# Shaping a minibinder for arsenate reductase

The target is a bacterial arsenate reductase, an enzyme that converts arsenate to arsenite. The site in question spans loops and helices, and is rich in positively charged side chains and small polar ones.

Target sequence: MDQITVYEKPTCTTCRNLFVLLKEEGVDFEKVDYHVLGLRTEEVKDILAKTGLSARDVLRRREPVYKELDLGNRDLSEDELVALMVEHPALLERPIVLKGDRGVLARPIDKVRELF

The starting minibinder, 76 residues long: MTKKEAIKILKKLYKEFKKTKSEKDAEKIVKFVKELVKDKKGKYTESDIYDFIYDSVEGQENAFDELVELFKKYVQ

This is the structural model for those sequences.
């Protein structure tokens, strides 16, 4: 069976509520605290490929660094946005759940059921 | 101000944010929390405070209760 992996932050309420859902469904999963571990370019590109989302779809617009870099007003390529998420991991929205060649941005957390 | 008065103000600011869902009302909450909760241990960031208040109105209702508990802990 494919391993379920969750990109998360320990202080994130949505992440913790997702963990409760997964445990209630009897689903084993591994956590990736990417704020501590950092993100690699190939890792972010893998997330986008598996979720089918654009870089802008997974940017945290409410993140302070998003405002500091004025990302809402800049015309940046996908590669440039990926590079910014690697430099500033806090820009990547969470939780993101990967299973095999598929993934979802679990907002709302029930989207994870698409991977069951 | 007392801890009780601070919590009362926090809840009042949140009630207004729930009505408007405006960034300005969210900023009022964040500034208030930052003024009273010096990040002595570095566990919670400004980003986390925003998350608590937005998550609470975007389907994770328990998020604001978590912010209140955090606030009680650090205002002491």
């Amino acid at each position: 069976m494919d391993q379920i992996t969750v990109y998360e932050k320990p202080t994130c309420t949505t992440c913790r509520n997702l963990f409760v859902l997964l445990k209630e469904e009897g689903v084993d999963f591994e956590k990736v605290d990417y704020h501590v571990l950092g993100l690699r370019t190939e890792e972010v590109k893998d997330i986008l490929a598996k979720t089918g989302l654009s870089a802008r779809d997974v940017l945290r617009r409410r993140e302070p660094v998003y405002k500091e870099l004025d990302l809402g007003n800049r015309d940046l390529s996908e590669d440039e946005l990926v590079a910014l998420m690697v430099e500033h991991p806090a820009l990547l929205e969470r939780p993101i759940v990967l299973k095999g060649d598929r993934g979802v941005l679990a907002r709302p957390i029930d989207k994870v059921r698409e991977l069951f | 101000m007392t801890k009780k008065e601070a919590i009362k103000i926090l809840k009042k600011l949140y009630k207004e944010f729930k009505k408007t869902k405006s960034e300005k009302d969210a900023e009022k909450i964040v500034k208030f929390v930052k003024e009273l909760v010096k990040d002595k241990k570095g566990k919670y960031t400004e980003s986390d405070i925003y998350d608590f208040i937005y998550d609470s109105v975007e389907g994770q209702e328990n998020a604001f209760d978590e912010l209140v508990e955090l606030f009680k802990k650090y205002v002491q």

Every verdict on binding here comes from scoring a predicted interface, so structures and outcomes alike are computed rather than measured. Each step makes one or more swaps in the incumbent, the best design so far, and the swaps carry forward only if the variant ranks better.

## Step 1: D48Y

Problem: Binder Asp48, on helix 3, forms a salt bridge with target Lys9 and a hydrogen bond with target Thr11. What happens when it becomes tyrosine?

Solution: The variant ranks worse. The pose shifts, Tyr48 lies against target Arg61 and Arg62, and binder Tyr44, Glu46 and Ser47 lose contacts. A large neutral ring probably cannot replace a small acid beside lysine.

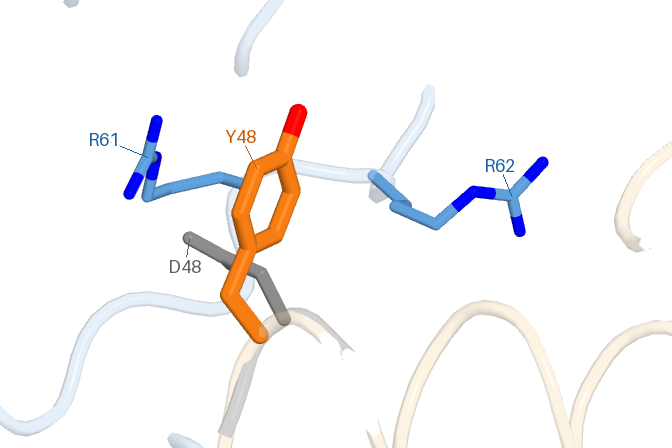
D48Y near target Arg61 and Arg62, with the old binder laid onto the new pose, the old side chain gray, the new one orange and target residues blue. Only one of the repeated predictions is pictured each time, with dashes for its possible hydrogen bonds; the text counts only contacts that most of the models share.

## Step 2: Q60D/K72E

Problem: Binder loop residue Gln60 rests against target Thr14 and Asn17, hydrogen bonding to the latter, while Lys72 on binder helix 4 has no lasting contact. Do added acids suit this basic site?

Solution: By the score this pair is inferior, and no reliable pose emerges. Extra negative charge is apparently not enough, though the swaps cannot be separated here.

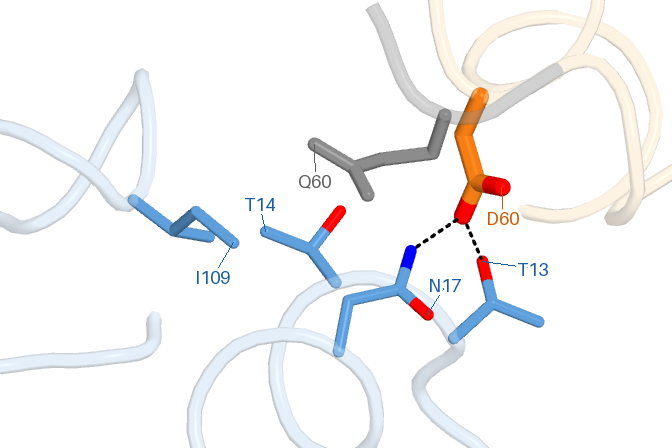
Q60D with target Thr13, Thr14, Asn17 and Ile109.

## Step 3: D48Y/E58Q

Problem: Binder Asp48 pairs with target Lys9, and binder loop residue Glu58 with target Arg62. What if both become neutral?

Solution: The result ranks far worse, and the binder's placement is uncertain. Since D48Y alone costs less, removing the charge of Glu58 probably adds to the damage.

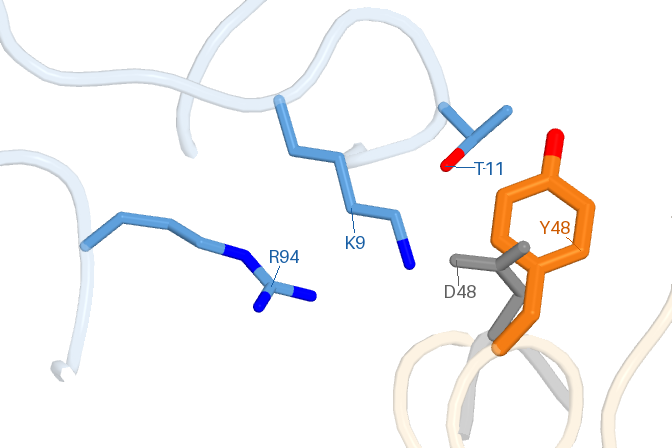
D48Y laid onto the earlier pose, with target Lys9, Thr11 and Arg94.

## Step 4: N62R/E66T

Problem: On binder helix 4, Asn62 hydrogen bonds to target Asn17, while Glu66 hydrogen bonds to target Thr13 and pairs with target Arg16. How do arginine and threonine fare?

Solution: They are far inferior by the score, with no dependable pose. Adding a positive charge and removing a negative one near target Arg16 may be responsible.

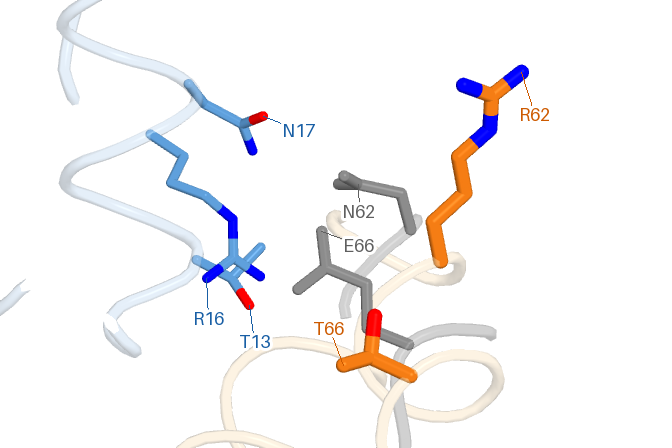
N62R/E66T with target Thr13, Arg16 and Asn17.

## Step 5: Y54K/Q60D

Problem: Tyr54 on binder helix 3 leans on target Arg62, and binder Gln60 meets target Thr14 and Asn17. What comes of charging both positions?

Solution: The design ranks far worse and cannot be placed with confidence. Lysine may be repelled by the arginine that the ring rests on, although it is not tested alone.

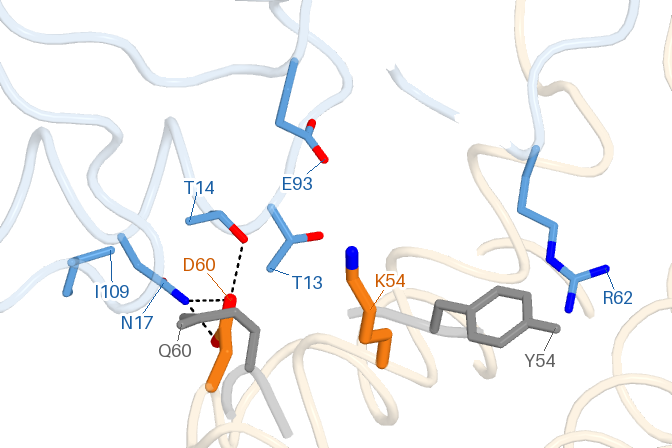
Y54K/Q60D with target residues including Thr14, Asn17 and Arg62.

## Step 6: E58W

Problem: Binder Glu58 makes a salt bridge with target Arg62. Aromatic rings can stack on arginine, so can tryptophan serve here?

Solution: Tryptophan ranks worse. It only grazes target Arg62, so the salt bridge seems to be surrendered for little in return.

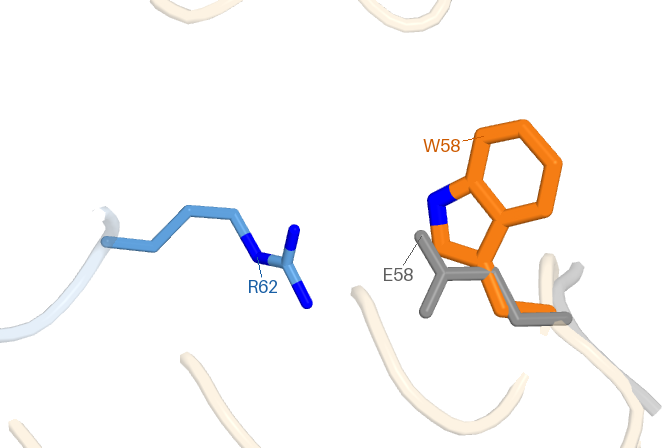
E58W with target Arg62.

## Step 7: Q60D

Problem: Binder Gln60 lies against target Thr14 and Asn17. What does the shorter, charged aspartate do by itself?

Solution: It is inferior by the score. Asp60 keeps a hydrogen bond to target Asn17 and touches target Thr13, and binder Tyr50 now meets target Pro64. However, binder Ser47, Asp55 and Asn62 lose their hydrogen bonds to target Arg60, Thr14 and Asn17, respectively, suggesting that the swap disturbs the wider polar network.

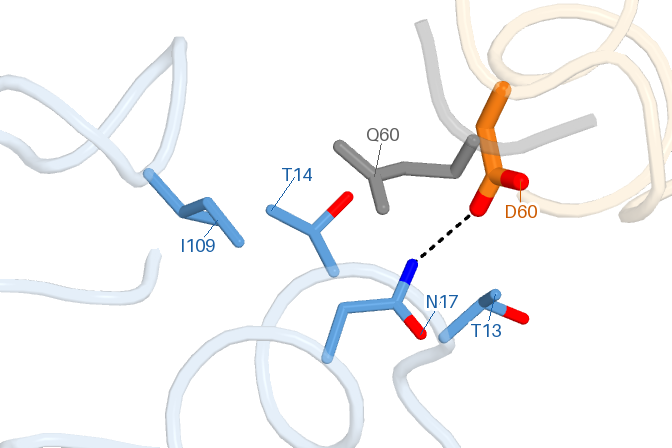
Q60D beside target Thr13, Thr14, Asn17 and Ile109.

## Step 8: Q60T/A63L

Problem: Binder Gln60 contacts target Thr14 and Asn17, and Ala63 on binder helix 4 sits against target Thr13. What if the first shrinks and the second grows?

Solution: This combination ranks far worse, leaving the pose unresolved. Threonine may lack reach, leucine may crowd target Thr13, or both.

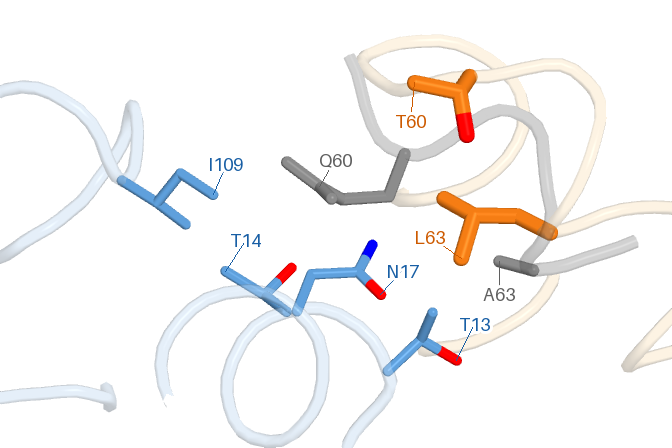
Q60T/A63L laid onto the earlier pose, with target Thr13, Thr14 and Asn17.

## Step 9: K41D

Problem: Lys41, in a binder loop, has no steady partner on the target. Does reversing its charge matter?

Solution: The variant ranks better and becomes the incumbent. Asp41 has no steady partner either, and binder Glu46 loses touch with target Pro64, so contacts do not explain the gain. Longer-range attraction to the basic site is one possibility.

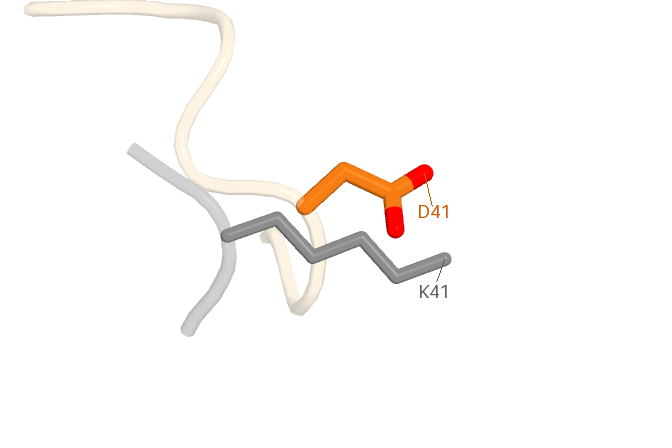
K41D, with no target residue close enough to draw.

## Step 10: K43I/L70M

Problem: Binder loop residue Lys43 just brushes target Thr11, and Leu70 on binder helix 4 makes no persistent contact. How do isoleucine and methionine compare?

Solution: The pair is superior by the score, and both swaps join K41D in the incumbent. Contacts at these positions are essentially unchanged and offer no explanation, and neither swap can take the credit alone.

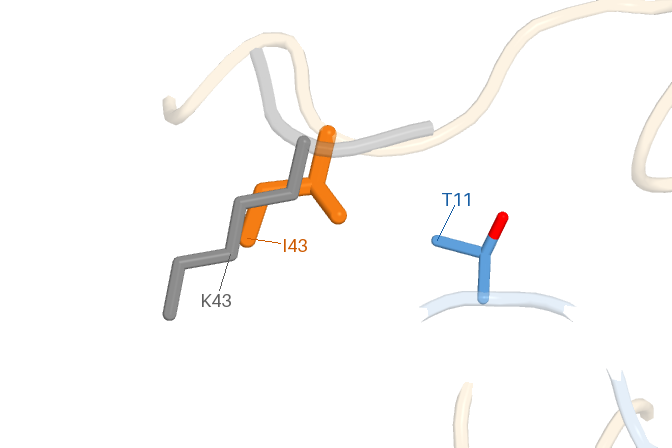
K43I with target Thr11.

## Step 11: E23A/D55I

Problem: Glu23 on binder helix 2 only skims target Lys67 in this incumbent. Asp55 on binder helix 3 hydrogen bonds to target Thr14 and pairs with target Arg107. Can nonpolar residues replace them?

Solution: The variant ranks far worse, without a trustworthy pose. Losing Asp55 is the likelier cause, since isoleucine's side chain offers neither charge nor hydrogen bonding, but E23A may contribute.

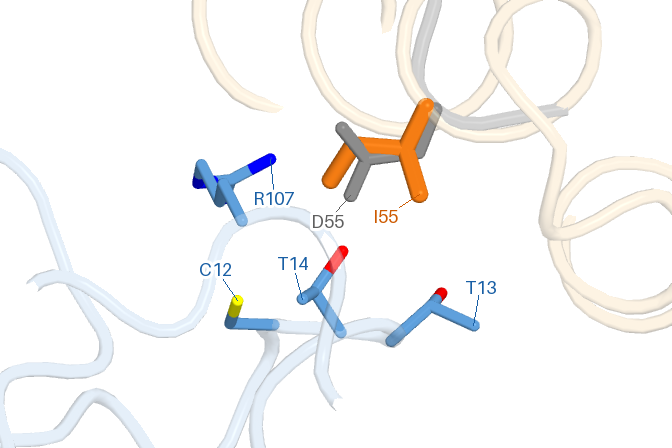
D55I laid onto the earlier pose, with target Cys12, Thr13, Thr14 and Arg107.

## Step 12: D51W/D55Q

Problem: On binder helix 3, Asp51 forms salt bridges with target Arg60 and Arg94, and Asp55 with target Arg107. What do tryptophan and glutamine bring?

Solution: By the score they are far inferior, and the binder's position is in doubt. The target's arginines presumably miss their counter-charges, and tryptophan's bulk may also interfere.

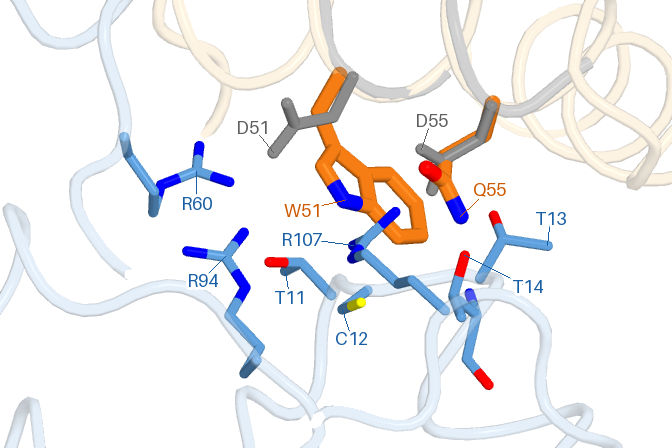
D51W/D55Q laid onto the earlier pose, with target residues including Arg60, Arg94 and Arg107.

## Step 13: L36R/E61P

Problem: Neither Leu36 on binder helix 2 nor Glu61 at the start of binder helix 4 consistently touches the target. What follows from arginine and proline there?

Solution: The design ranks better, so the incumbent takes both swaps. Neither new residue makes a steady contact that would explain this. Proline often suits a helix's first turn and might steady its interface neighbours, but its effect is not isolated.

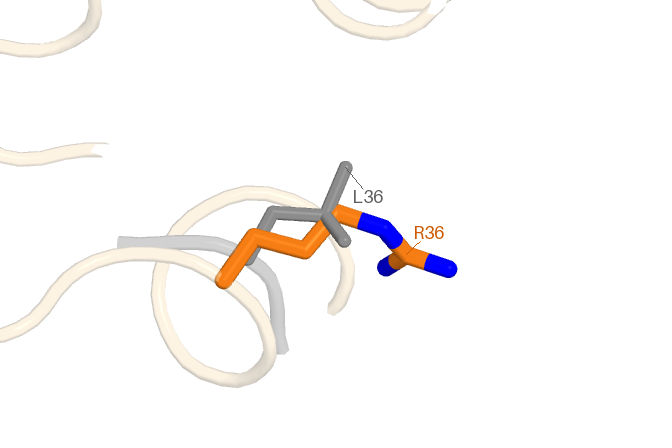
L36R, with no target residue near enough to show.

## Step 14: D48A/A63I

Problem: Binder Asp48 engages target Lys9 and Thr11, while binder Ala63 rests on target Thr13. What if the acid is trimmed and the alanine enlarged?

Solution: The outcome is far inferior by the score, and no clear pose is found. Alanine cannot supply the acid's polar contacts, and isoleucine may be too large, as leucine may be in step 8.

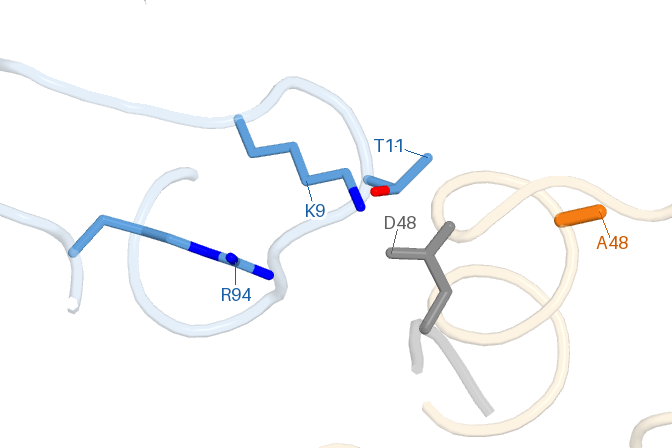
D48A laid onto the earlier pose, with target Lys9, Thr11 and Arg94.

## Step 15: S47H/E66N

Problem: Ser47 on binder helix 3 hydrogen bonds to target Arg60 and Glu63, and binder Glu66 engages target Thr13 and Arg16. Can other polar residues do these jobs?

Solution: These rank worse. His47 lies against target Pro64 instead, and Asn66 retains only the hydrogen bond to target Thr13. The lost hydrogen bonds and salt bridge probably outweigh the new packing.

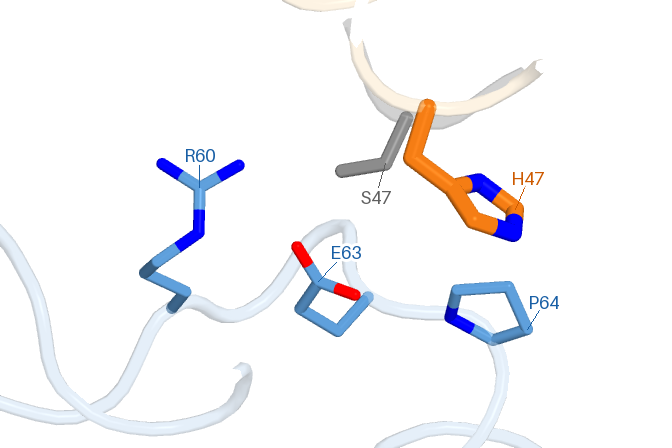
S47H with target Arg60, Glu63 and Pro64.

## Step 16: N62H

Problem: Binder Asn62 hydrogen bonds to target Asn17. Histidine also donates and accepts hydrogen bonds, so how does it compare?

Solution: It ranks far worse. His62 finds no steady partner, and binder Gln60 stops packing against target Asn17. This corner seems to need a compact amide, which also fits step 4.

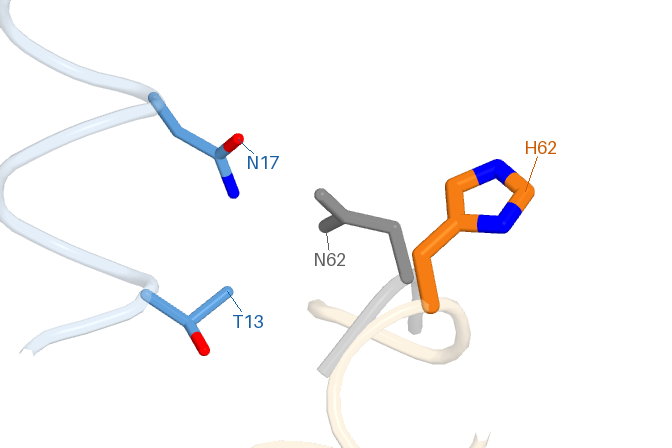
N62H with target Thr13 and Asn17.

## Step 17: S47K/D55E

Problem: Binder Ser47 contacts target Arg60 and Glu63, and binder Asp55 contacts target Thr14 and Arg107. What do longer side chains achieve?

Solution: The variant is far inferior by the score and has no convincing pose. Lysine may be repelled by target Arg60, or glutamate may overshoot its partners despite keeping the charge.

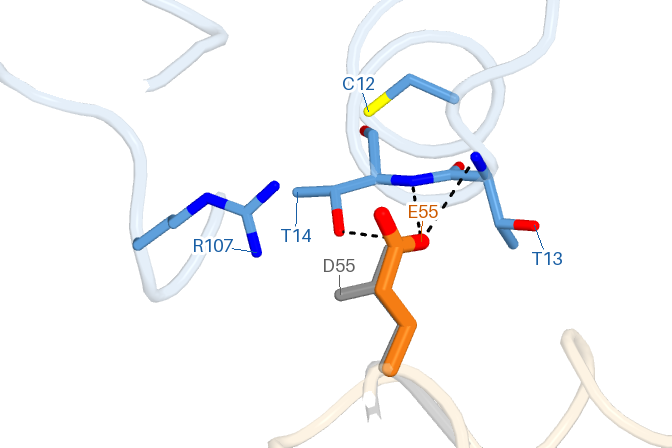
D55E with target Cys12, Thr13, Thr14 and Arg107.

## Step 18: Y54E/E66Y

Problem: Binder Tyr54 rests on target Arg62, and binder Glu66 engages target Thr13 and Arg16. What if ring and acid trade places?

Solution: The exchange ranks worse. Glu54 pairs with target Arg62, while Tyr66 merely lies against target Thr13 and Arg16. Binder Glu23 switches from target Lys67 to Arg62. Binder Ile43 (through a backbone bond) and Thr45 gain hydrogen bonds to target Lys9 and Glu63, while binder Ser47 and Asp48 lose theirs to target Glu63 and Thr11. The new contacts apparently do not repay the losses.

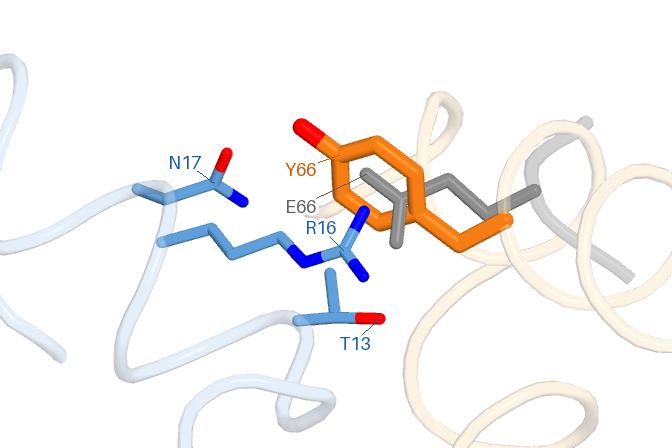
E66Y with target Thr13, Arg16 and Asn17.

## Step 19: D51R

Problem: Binder Asp51 pairs with target Arg60 and Arg94. What does a charge reversal do here?

Solution: Arginine ranks far worse. In a different pose, Arg51 forms a salt bridge with target Glu93 and hydrogen bonds to the backbone of target Asp57 and Leu59, but sits near the like-charged target Arg61. Repulsion from the acid's former partners probably displaces the binder.

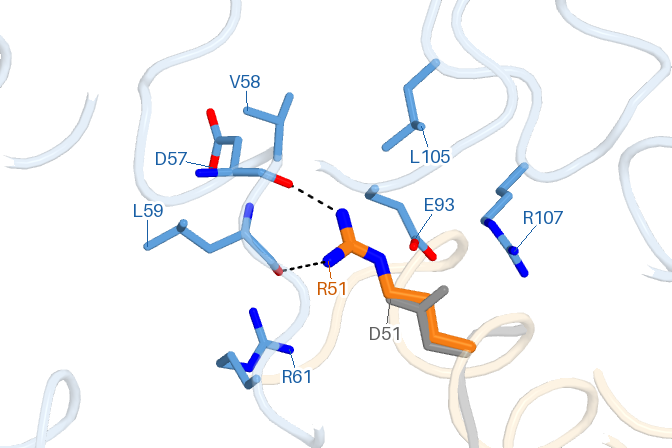
D51R with the old binder laid onto the new pose, near target Asp57, Leu59, Arg61 and Glu93.

## The final design and what the target wants

The best design is the incumbent from step 13, carrying L36R/K41D/K43I/E61P/L70M. It ranks far better than the start, and its interface is confidently predicted.

Final sequence: MTKKEAIKILKKLYKEFKKTKSEKDAEKIVKFVKERVKDKDGIYTESDIYDFIYDSVEGQPNAFDELVEMFKKYVQ

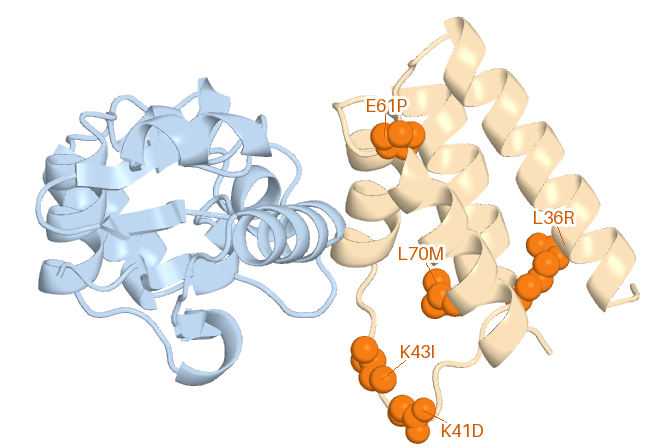
The final complex, with the target pale blue, the binder pale orange and side chains that differ from the start as orange spheres.

The predictions favor acids placed to meet the target's basic residues. On binder helix 3, the short side chains of Asp48, Asp51 and Asp55 face target Lys9, Arg60 with Arg94, and Arg107, respectively. Around them, binder Glu23, Glu58 and Glu66 reach target Lys67, Arg62 and Arg16.

They also favor closely fitted neutral groups: a small hydroxyl at binder Ser47 for target Arg60 and Glu63, and amides at binder Gln60 and Asn62 for target Asn17. Packing comes from binder Tyr44, Tyr54 and the small Ala63, against target Thr11, Arg62 and Thr13. Single swaps support the preferences at binder positions 48, 51, 58, 60 and 62, while the rest depend on paired swaps or modelled contacts.

For predicted binding, it is best to avoid positive charges facing the target's arginines, bulky rings in place of salt-bridging acids, and even modest changes to the amides. Every gain here comes from positions with little or no direct target contact, leaving the polar network in place.